Interviewer: The target is a ferredoxin from Halobacteria, and the binder is an antibody Fv.

Target: MYDVTFHLEDATETVEIAPDEYVLEAAERADLDLPHSCRSGMCTSCVGELLEGELDGSEGTALPADRAADGYVLLCCAVPLADCEIRVGERVQNELLGLDAR

Starting heavy and light chains: VH: QVQLVESGGNVVQPGRSLRLSCTASGFTFSKHAMHWVRQAPDKGLEWVAIIWFDGGDKFYADSVKGRFTISRDNSKDTLYLQMNSLRAEDTAVYYCAKDKWAVVVSWLPGVWGQGTTVTVSS VL: DIQMTQSPSTLSASVGDRVTITCRASQSIEYRLAWYQQKPGKAPKLLIYKADRLRSGVPSRFSGSGSGTEFTLTISGLQPDDFATYYCQQSLEEATFGQGTKVEIK

The predicted pose of the binder on its target:
């Protein structure tokens, strides 16, 4: 089990997540309402920004390689490899798509 | 906690070879790209080489290309640098470093070892 | 290779000062810039990545800004622990570092 801390705009929440458990599913189990749509890595609605720790997000094929290199991860198909801190919410997707200023 | 420990630095004559090792702990070594970065005495940092997490892709600075070989043994959590045809200008502290993110390559050496010293002199 | 040029090479300052270090890339790197701190005899320490993201545990007196080809590291209210050499590094492709900026006691 890893401690994964979600950074929402005005709050932080920590959830214990198993190494084989998808981050989005674990957040939903803990009653966190995170953005999502396809749940299969075929869209970017579930994107988070990894701030600290390690995620394996390799199943997220909709995410461009250069954005993955910047620490963006599709949470619907990512699993933790360590304790993590992840920025989440609609603004993260907007940044990825260039809709909000950084 | 992430730890990287370099070894194998020595004093050698020009034209000789050395092999550096870096042992890793505190993270999933087989999921991270690894770097070698060097620093000559009283000089700045110079990136030397990177190897992908699975050992597939390797890239080198022009100053060492053809002479140095980066490799890894994921079963031993160990990174290597084989340095052949050493020159005086290869004299430096050599650091290994973990690339910041798992699985992807960010080109960000995030956590560094304390270094091992290579001196090439006649 | 993308070349990184820092200025100044050396900077003298007092505790409490605001200091600014600049870094220029030979081509646009968007926001893919990191700053490192290195003290004598120690390995470099990552302070900032993606131009303005502070690594966890880095004091808030450190800040980064810039995009494209021009970037700055600012230390607001310099502390004794901050006398060190600072390097910028582009993370768009094969890592390249600036020449370094030594921050010294005035």
């Amino acid at each position: 089990m890893y401690d994964v801390t979600f950074h929402l705009e005005d709050a932080t929440e920590t959830v214990e997540i198993a190494p084989d458990e998808y981050v989005l599913e674990a957040a939903e189990r803990a009653d966190l309402d995170l953005p999502h749509s396809c749940r299969s890595g075929m869209c970017t609605s579930c994107v988070g920004e990894l701030l600290e720790g390690e995620l394996d997000g390799s199943e997220g094929t909709a995410l461009p390689a250069d954005r993955a290199a910047d620490g963006y991860v599709l949470l619907c198909c990512a699993v933790p490899l360590a304790d993590c801190e992840i920025r989440v919410g609609e603004r993260v997707q907007n940044e990825l798509l260039g809709l909000d200023a950084r | 906690q992430v730890q990287l420990v370099e070894s194998g630095g020595n004093v050698v004559q020009p034209g000789r070879s050395l092999r550096l090792s870096c042992t890793a702990s505190g993270f999933t070594f087989s999921k991270h790209a690894m770097h070698w970065v060097r620093q000559a005495p009283d000089k700045g940092l110079e990136w030397v080489a990177i190897i992908w997490f699975d050992g597939g892709d390797k890239f080198y600075a022009d100053s060492v290309k053809g002479r140095f070989t980066i490799s890894r043994d994921n079963s031993k959590d160990t990174l290597y640098l084989q340095m052949n045809s050493l020159r005086a200008e290869d004299t430096a502290v050599y650091y290994c470093a973990k690339d910041k993110w798992a699985v992807v390559v960010s080109w960000l050496p995030g956590v560094w070892g304390q270094g091992t010293t290579v001196t090439v002199s006649s | 290779d993308i070349q990184m040029t820092q200025s100044p090479s050396t900077l003298s300052a007092s505790v409490g000062d605001r200091v600014t270090i600049t870094c220029r890339a030979s081509q646009s790197i968007e926001y893919r810039l990191a700053w490192y701190q290195q003290k004598p005899g120690k390995a470099p320490k990552l302070l900032i990545y993606k131009a303005d993201r502070l690594r966890s545990g880095v004091p808030s007196r450190f800040s980064g800004s810039g995009s494209g080809t021009e970037f700055t590291l600012t230390i607001s209210g310099l502390q004794p622990d901050d006398f060190a050499t600072y390097y910028c590094q582009q993370s768009l492709e094969e890592a390249t570092f600036g020449q370094g900026t030594k921050v010294e006691i005035k």

Designer: Nothing here has been measured in a lab: the structures are computed, and each effect is called from how favorably a prediction model rates the interface.

Interviewer: Number each chain sequentially, then. First, light R53Y. True or false: the mutant no longer binds the target as well as the starting design?

Designer: False; it is predicted to bind better, so it becomes the current lead. R53, in CDR-L2, forms salt bridges with target E49 and E95 but sits close to target R87 and R102, which carry the same charge. Y53 hydrogen-bonds to E49 and R102 and packs against both, and against L51. Relief from the repulsion probably helps.

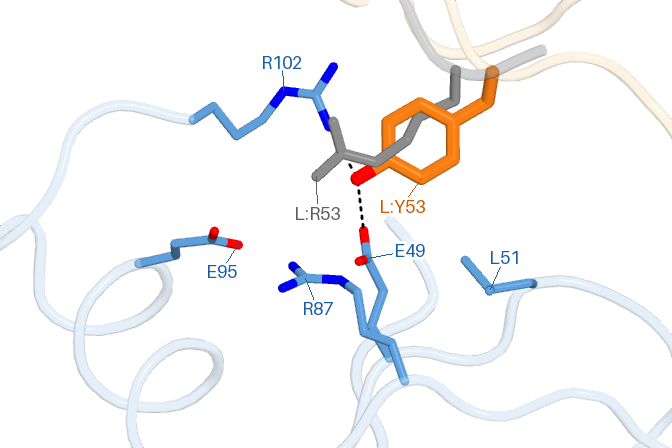
Light R53Y with target E49, L51, R87, E95 and R102; the old side chain is gray, the new one orange and the target's residues blue. In every panel, a dashed line is a polar contact in that particular model; the text counts only contacts that most of the models share.

Interviewer: Next, heavy V103G. Does it improve complementarity at the interface?

Designer: No, binding is predicted to worsen, and the current lead stays. V103, in CDR-H3, packs against target D56. Glycine has no side chain to do that, which likely explains the loss, even though heavy S106 picks up a contact with target A69.

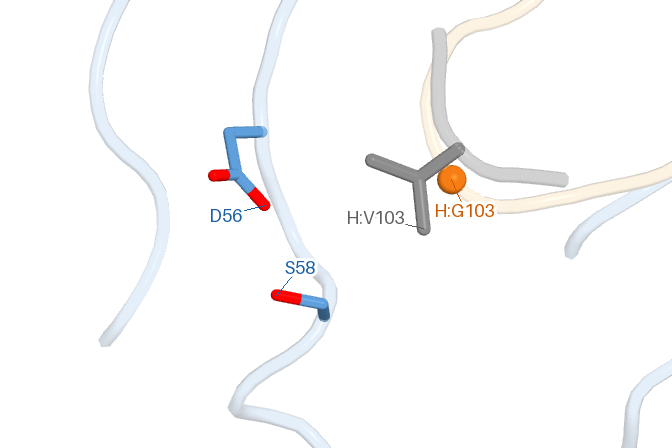
Heavy V103G, with target D56 and S58.

Interviewer: Now three mutations together: heavy W101D, heavy V104A and light Y53R. How would you characterise the outcome?

Designer: Severely impaired binding, by the prediction, so the lead is unchanged. In the lead, heavy W101 packs on target L50, A69 and G71 and hydrogen-bonds to the backbone of A69, while heavy V104 covers A68. The mutant can't be placed with confidence, so its new contacts can't be read. Swapping a broad aromatic for a small, charged aspartate plausibly hurts, but the three changes can't be separated.

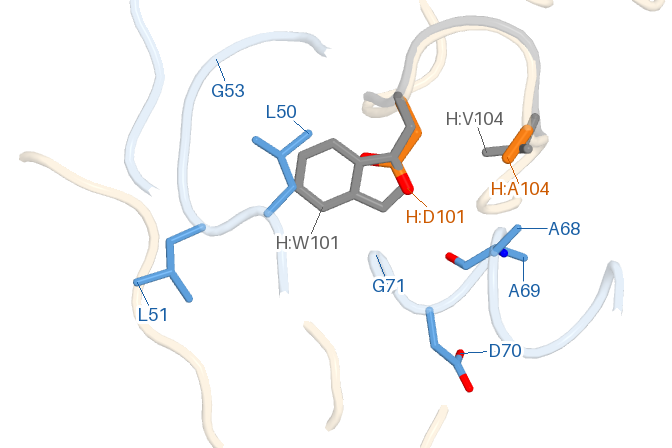
Heavy W101D and V104A, with target L50, L51, G53, A68, A69, D70 and G71.

Interviewer: Light Y49E with light S56G. Does the pair compromise recognition of the target?

Designer: Yes, recognition is predicted to be badly compromised, and the lead stays. Y49 hydrogen-bonds to the backbone of target L51; E49 makes no steady contact. G56 keeps its backbone hydrogen bond to target E52 but loses the side-chain packing. Light D52 also loses its salt bridge with target R102. A likely factor is the new negative charge near an acidic stretch of target, though the pair was only tried together.

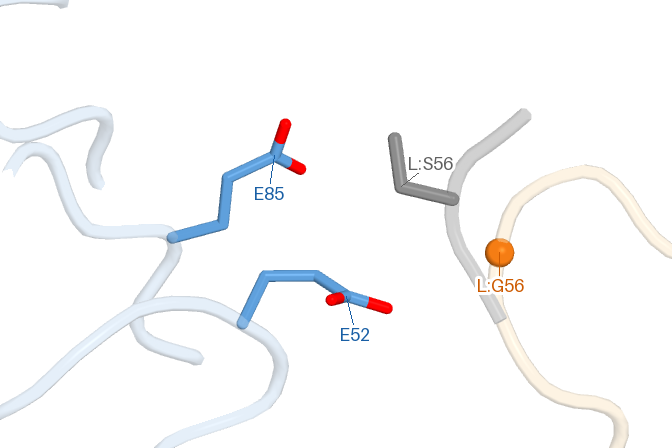
Light S56G, with target E52 and E85.

Interviewer: Heavy V104F, light K50Y and light R55K. What is the impact on the bound state?

Designer: It is predicted to be strongly destabilised, so the lead holds. Light K50 has a salt bridge with target E49 and a hydrogen bond to the backbone of D70, and light R55 pairs with target E52. Again the model finds no trustworthy placement. Tyrosine at 50 gives up a positive charge facing E49, a plausible part of the damage; lysine at 55 at least keeps its charge. No single mutation can be blamed.

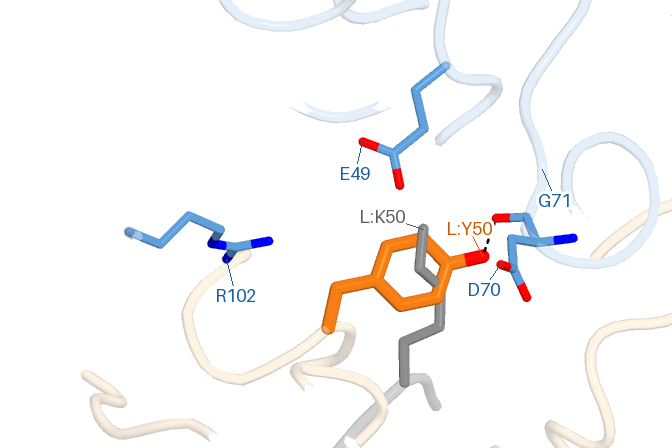
Light K50Y, with target E49, D70, G71 and R102.

Interviewer: Heavy H32L and light Y31F. True or false: this mutant binds less well than the current lead?

Designer: False; it is predicted to bind better, and both mutations carry forward. L32 still packs on target E54 without the histidine's hydrogen bond, and F31 still packs on target D70 and R102 without the tyrosine's hydrogen bond to D70. Meanwhile heavy K100 gains a hydrogen bond to the backbone of target L51, and heavy A102 touches E54. Those gains may outweigh the losses, but the two mutations share the credit.

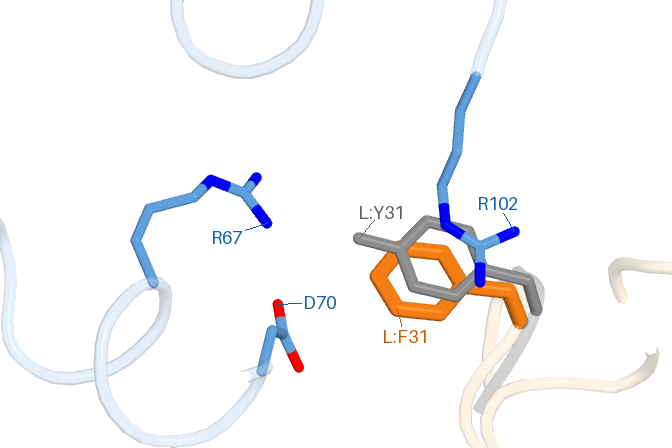
Light Y31F, with target R67, D70 and R102.

Interviewer: A single mutation, light S91Y. Does it improve complementarity?

Designer: No, binding is predicted to worsen greatly, and the lead stays. S91, in CDR-L3, makes no steady contact with the target, and the mutant has no reliable placement, so the contacts don't explain the drop. Tyrosine is much larger than serine, so crowding inside the antibody is possible, but that is a guess.

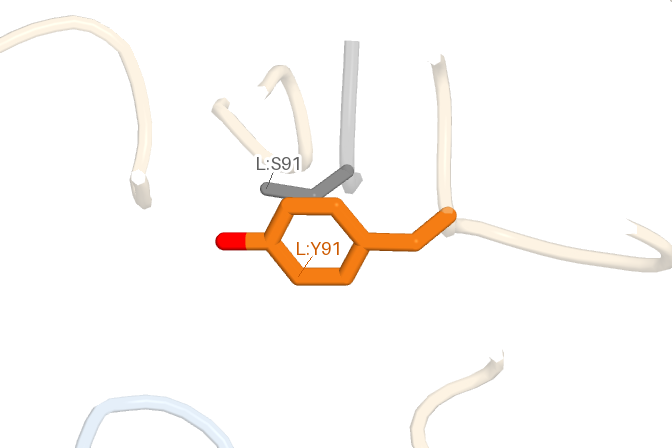
Light S91Y, with no target residue close enough to be drawn.

Interviewer: Heavy F53Y, heavy W101Y and heavy V105I. Characterise the binding outcome.

Designer: Improved binding, as predicted, and all three mutations join the current lead. Y101 keeps the tryptophan's packing on target L50, A69, D70 and G71 but loses the hydrogen bond to the backbone of A69. Heavy V103 shifts from target D56 to S58, and heavy A102 leaves E54. Heavy 53 has no steady contact before or after, and heavy 105 only grazes A69. The contacts don't account for the gain, nor say which mutation brings it.

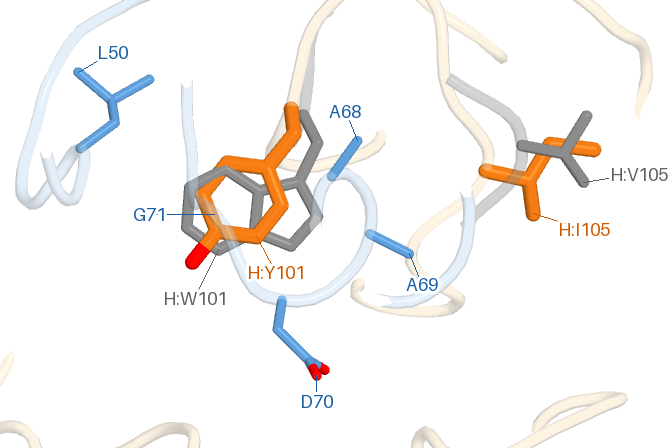
Heavy W101Y and V105I, with target L50, A68, A69, D70 and G71.

Interviewer: Heavy Y101H, heavy V103I and light S56L. Is recognition compromised?

Designer: Yes, heavily, according to the prediction, so the lead remains. H101 drops its contact with target D70, while I103 keeps S58 and adds D56. Light L56 loses the backbone hydrogen bond to target E52 and sits against H7, L51 and E85 instead. Nearby, light Y49 and Y53 lose hydrogen bonds to the backbone of L51 and to E49. Leucine's bulk may disturb that corner, but the mutations came as a set.

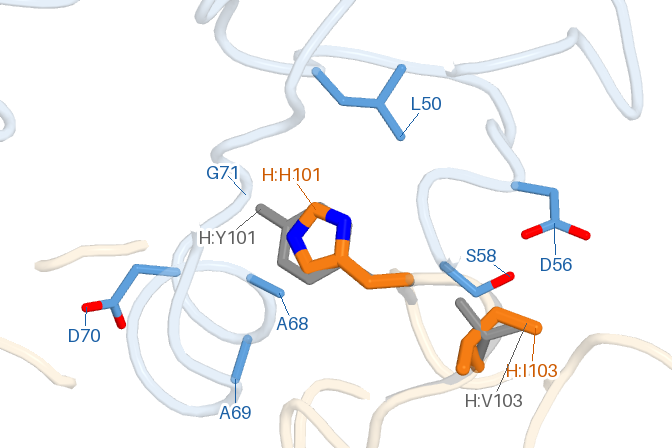
Heavy Y101H and V103I, with target L50, D56, S58, A68, A69, D70 and G71.

Interviewer: Heavy D57E with light E30D. What happens to the bound state?

Designer: It is predicted to be essentially unaltered, and the lead stays. Neither position steadily touches the target, and each swap keeps the negative charge, so little change makes sense.

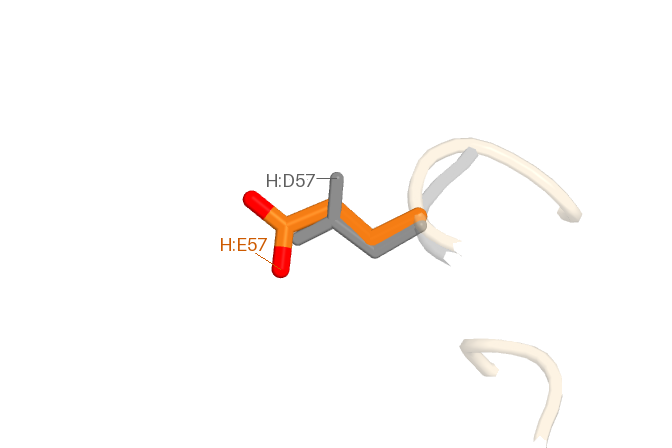
Heavy D57E, with no target residue close enough to be drawn.

Interviewer: Heavy W52S, heavy D57E and light L92S. True or false: the mutant binds less well than the lead?

Designer: False; it is predicted to bind about as well, which leaves the lead in place. None of the three positions has a steady target contact. Light Y53 stops packing on target R102, with no visible cost overall.

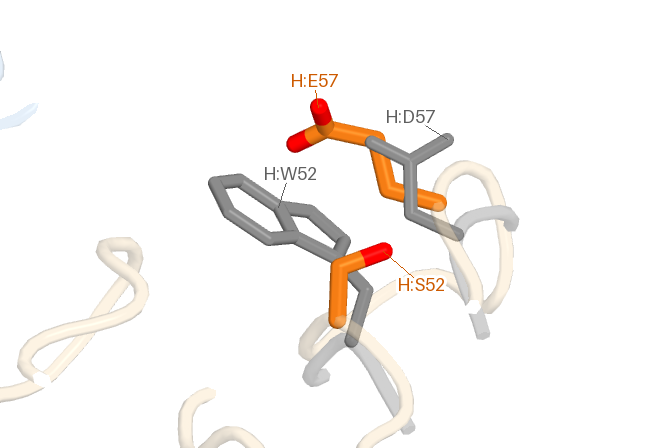
Heavy W52S and D57E, with no target residue close enough to be drawn.

Interviewer: Heavy G110A, light L92S and light E94Y. Better complementarity?

Designer: No, binding is predicted to be about the same, and the lead stays. All three positions lack steady target contacts before and after, which fits a flat result.

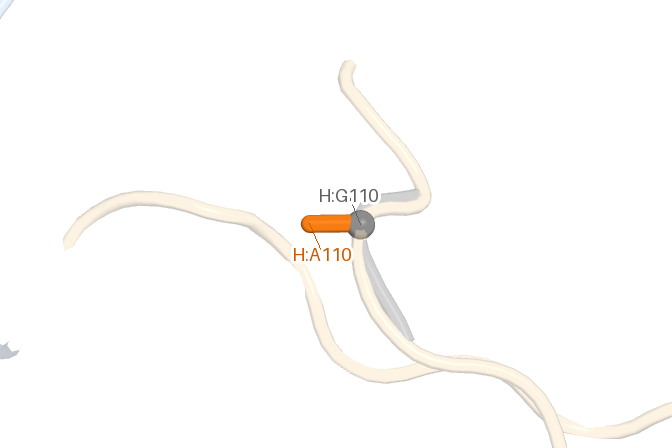
Heavy G110A in the mutant that also carries light L92S and E94Y, with no target residue close enough to be drawn.

Interviewer: And heavy G110A with light L92S, leaving light E94 alone?

Designer: Binding is again predicted to be roughly unchanged, so the lead is kept. Both positions are still out of steady contact with the target.

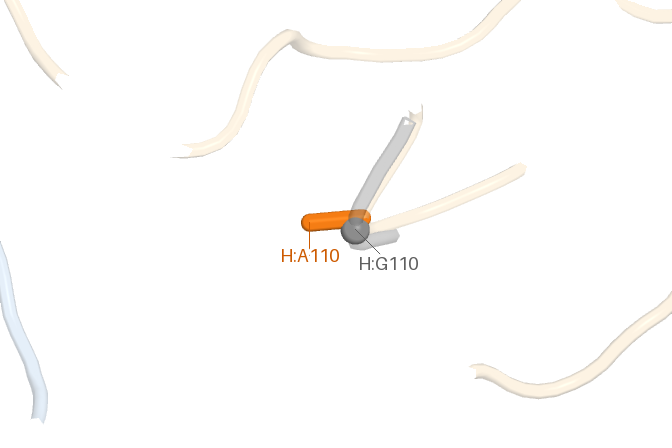
Heavy G110A in the mutant that also carries light L92S, with no target residue close enough to be drawn.

Interviewer: Heavy V103G and light Y53R together. Do they compromise recognition?

Designer: Yes, recognition is predicted to suffer, and the lead stands. G103 loses the packing on target S58. R53 regains salt bridges with E49 and E95, but gives up the tyrosine's contacts with L51 and R102 and sits near like-charged R87. Both losses probably count.

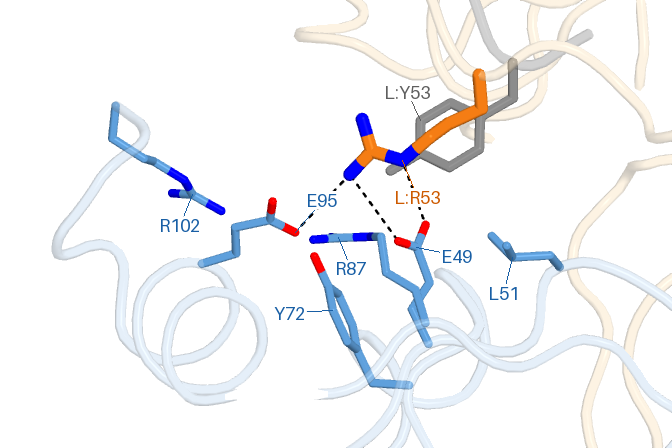
Light Y53R, with target E49, L51, Y72, R87, E95 and R102.

Interviewer: Heavy K100F, heavy Y101R and light F31Y. The effect on the bound state?

Designer: Predicted to be about neutral, so the lead stays. F100 loses the hydrogen bond to the backbone of target L51. R101 packs on less of the target but hydrogen-bonds to the backbones of L50, A69 and D70, and light Y31 regains its hydrogen bond to D70. Gains and losses may simply offset each other.

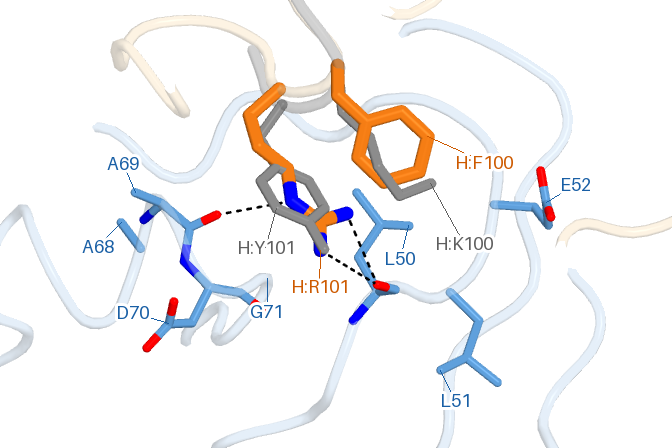
Heavy Y101R and K100F, with target L50, L51, E52, A68, A69, D70 and G71.

Interviewer: Light R32T and light Y53R. True or false: the mutant no longer matches the lead?

Designer: True, it is predicted to bind less well, and the lead is kept. T32 can't make the salt bridge that R32 has with target D70. R53 still pairs with E49, but sits near R87 and R102 and loses its packing. Lost charge pairing at 32 and renewed repulsion at 53 both fit.

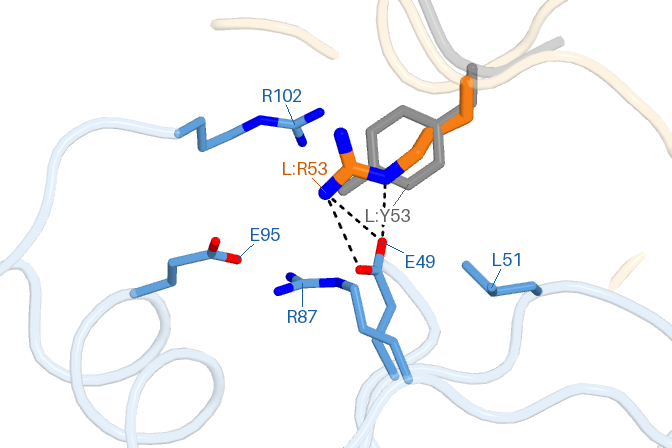
Light Y53R in the mutant that also carries light R32T, with target E49, L51, R87, E95 and R102.

Interviewer: So which design finishes on top?

Designer: The one with light R53Y and Y31F, and heavy H32L, F53Y, W101Y and V105I. It is predicted to be far better than the start.

Final heavy and light chains: VH: QVQLVESGGNVVQPGRSLRLSCTASGFTFSKLAMHWVRQAPDKGLEWVAIIWYDGGDKFYADSVKGRFTISRDNSKDTLYLQMNSLRAEDTAVYYCAKDKYAVVISWLPGVWGQGTTVTVSS VL: DIQMTQSPSTLSASVGDRVTITCRASQSIEFRLAWYQQKPGKAPKLLIYKADYLRSGVPSRFSGSGSGTEFTLTISGLQPDDFATYYCQQSLEEATFGQGTKVEIK

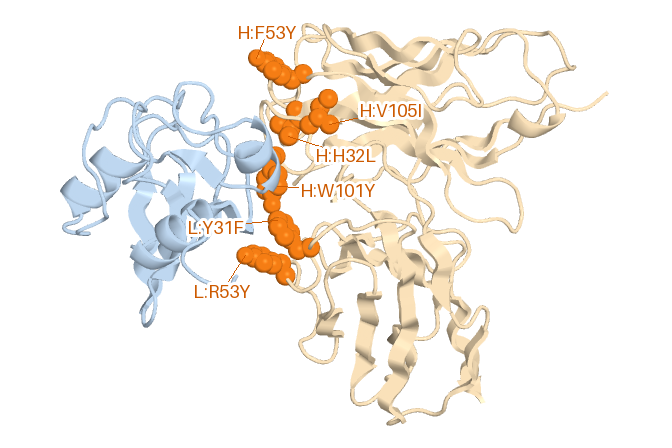
The whole final complex, target pale blue and binder pale orange, with the side chains that differ from the start as orange spheres.

Interviewer: What does this target want from a binder?

Designer: The predictions favor positive charge facing its acidic residues: heavy K31 and K98 for D56 and E54, and light R32, K50 and R55 for D70, E49 and E52. Light D52 answers the target's own R102.

At light 53 they favor tyrosine over arginine. That swap helps by itself, and every mutant that reverses it does worse, though always alongside other mutations.

Heavy 101 seems to suit a broad aromatic reaching L50, A69, D70 and G71. Arginine is tolerated in one combination, while aspartate and histidine appear only in mutants that fail badly. Heavy 103 needs a side chain: glycine alone costs binding. Heavy L32 and light F31 suggest that some polar groups can go if the packing stays.

I'd avoid putting tyrosine at light 91, and be wary of changing light Y49, K50 or S56, though those three were only tested in company. Heavy 52, 57 and 110 and light 30, 92 and 94 look permissive, so changes there are expected to matter little.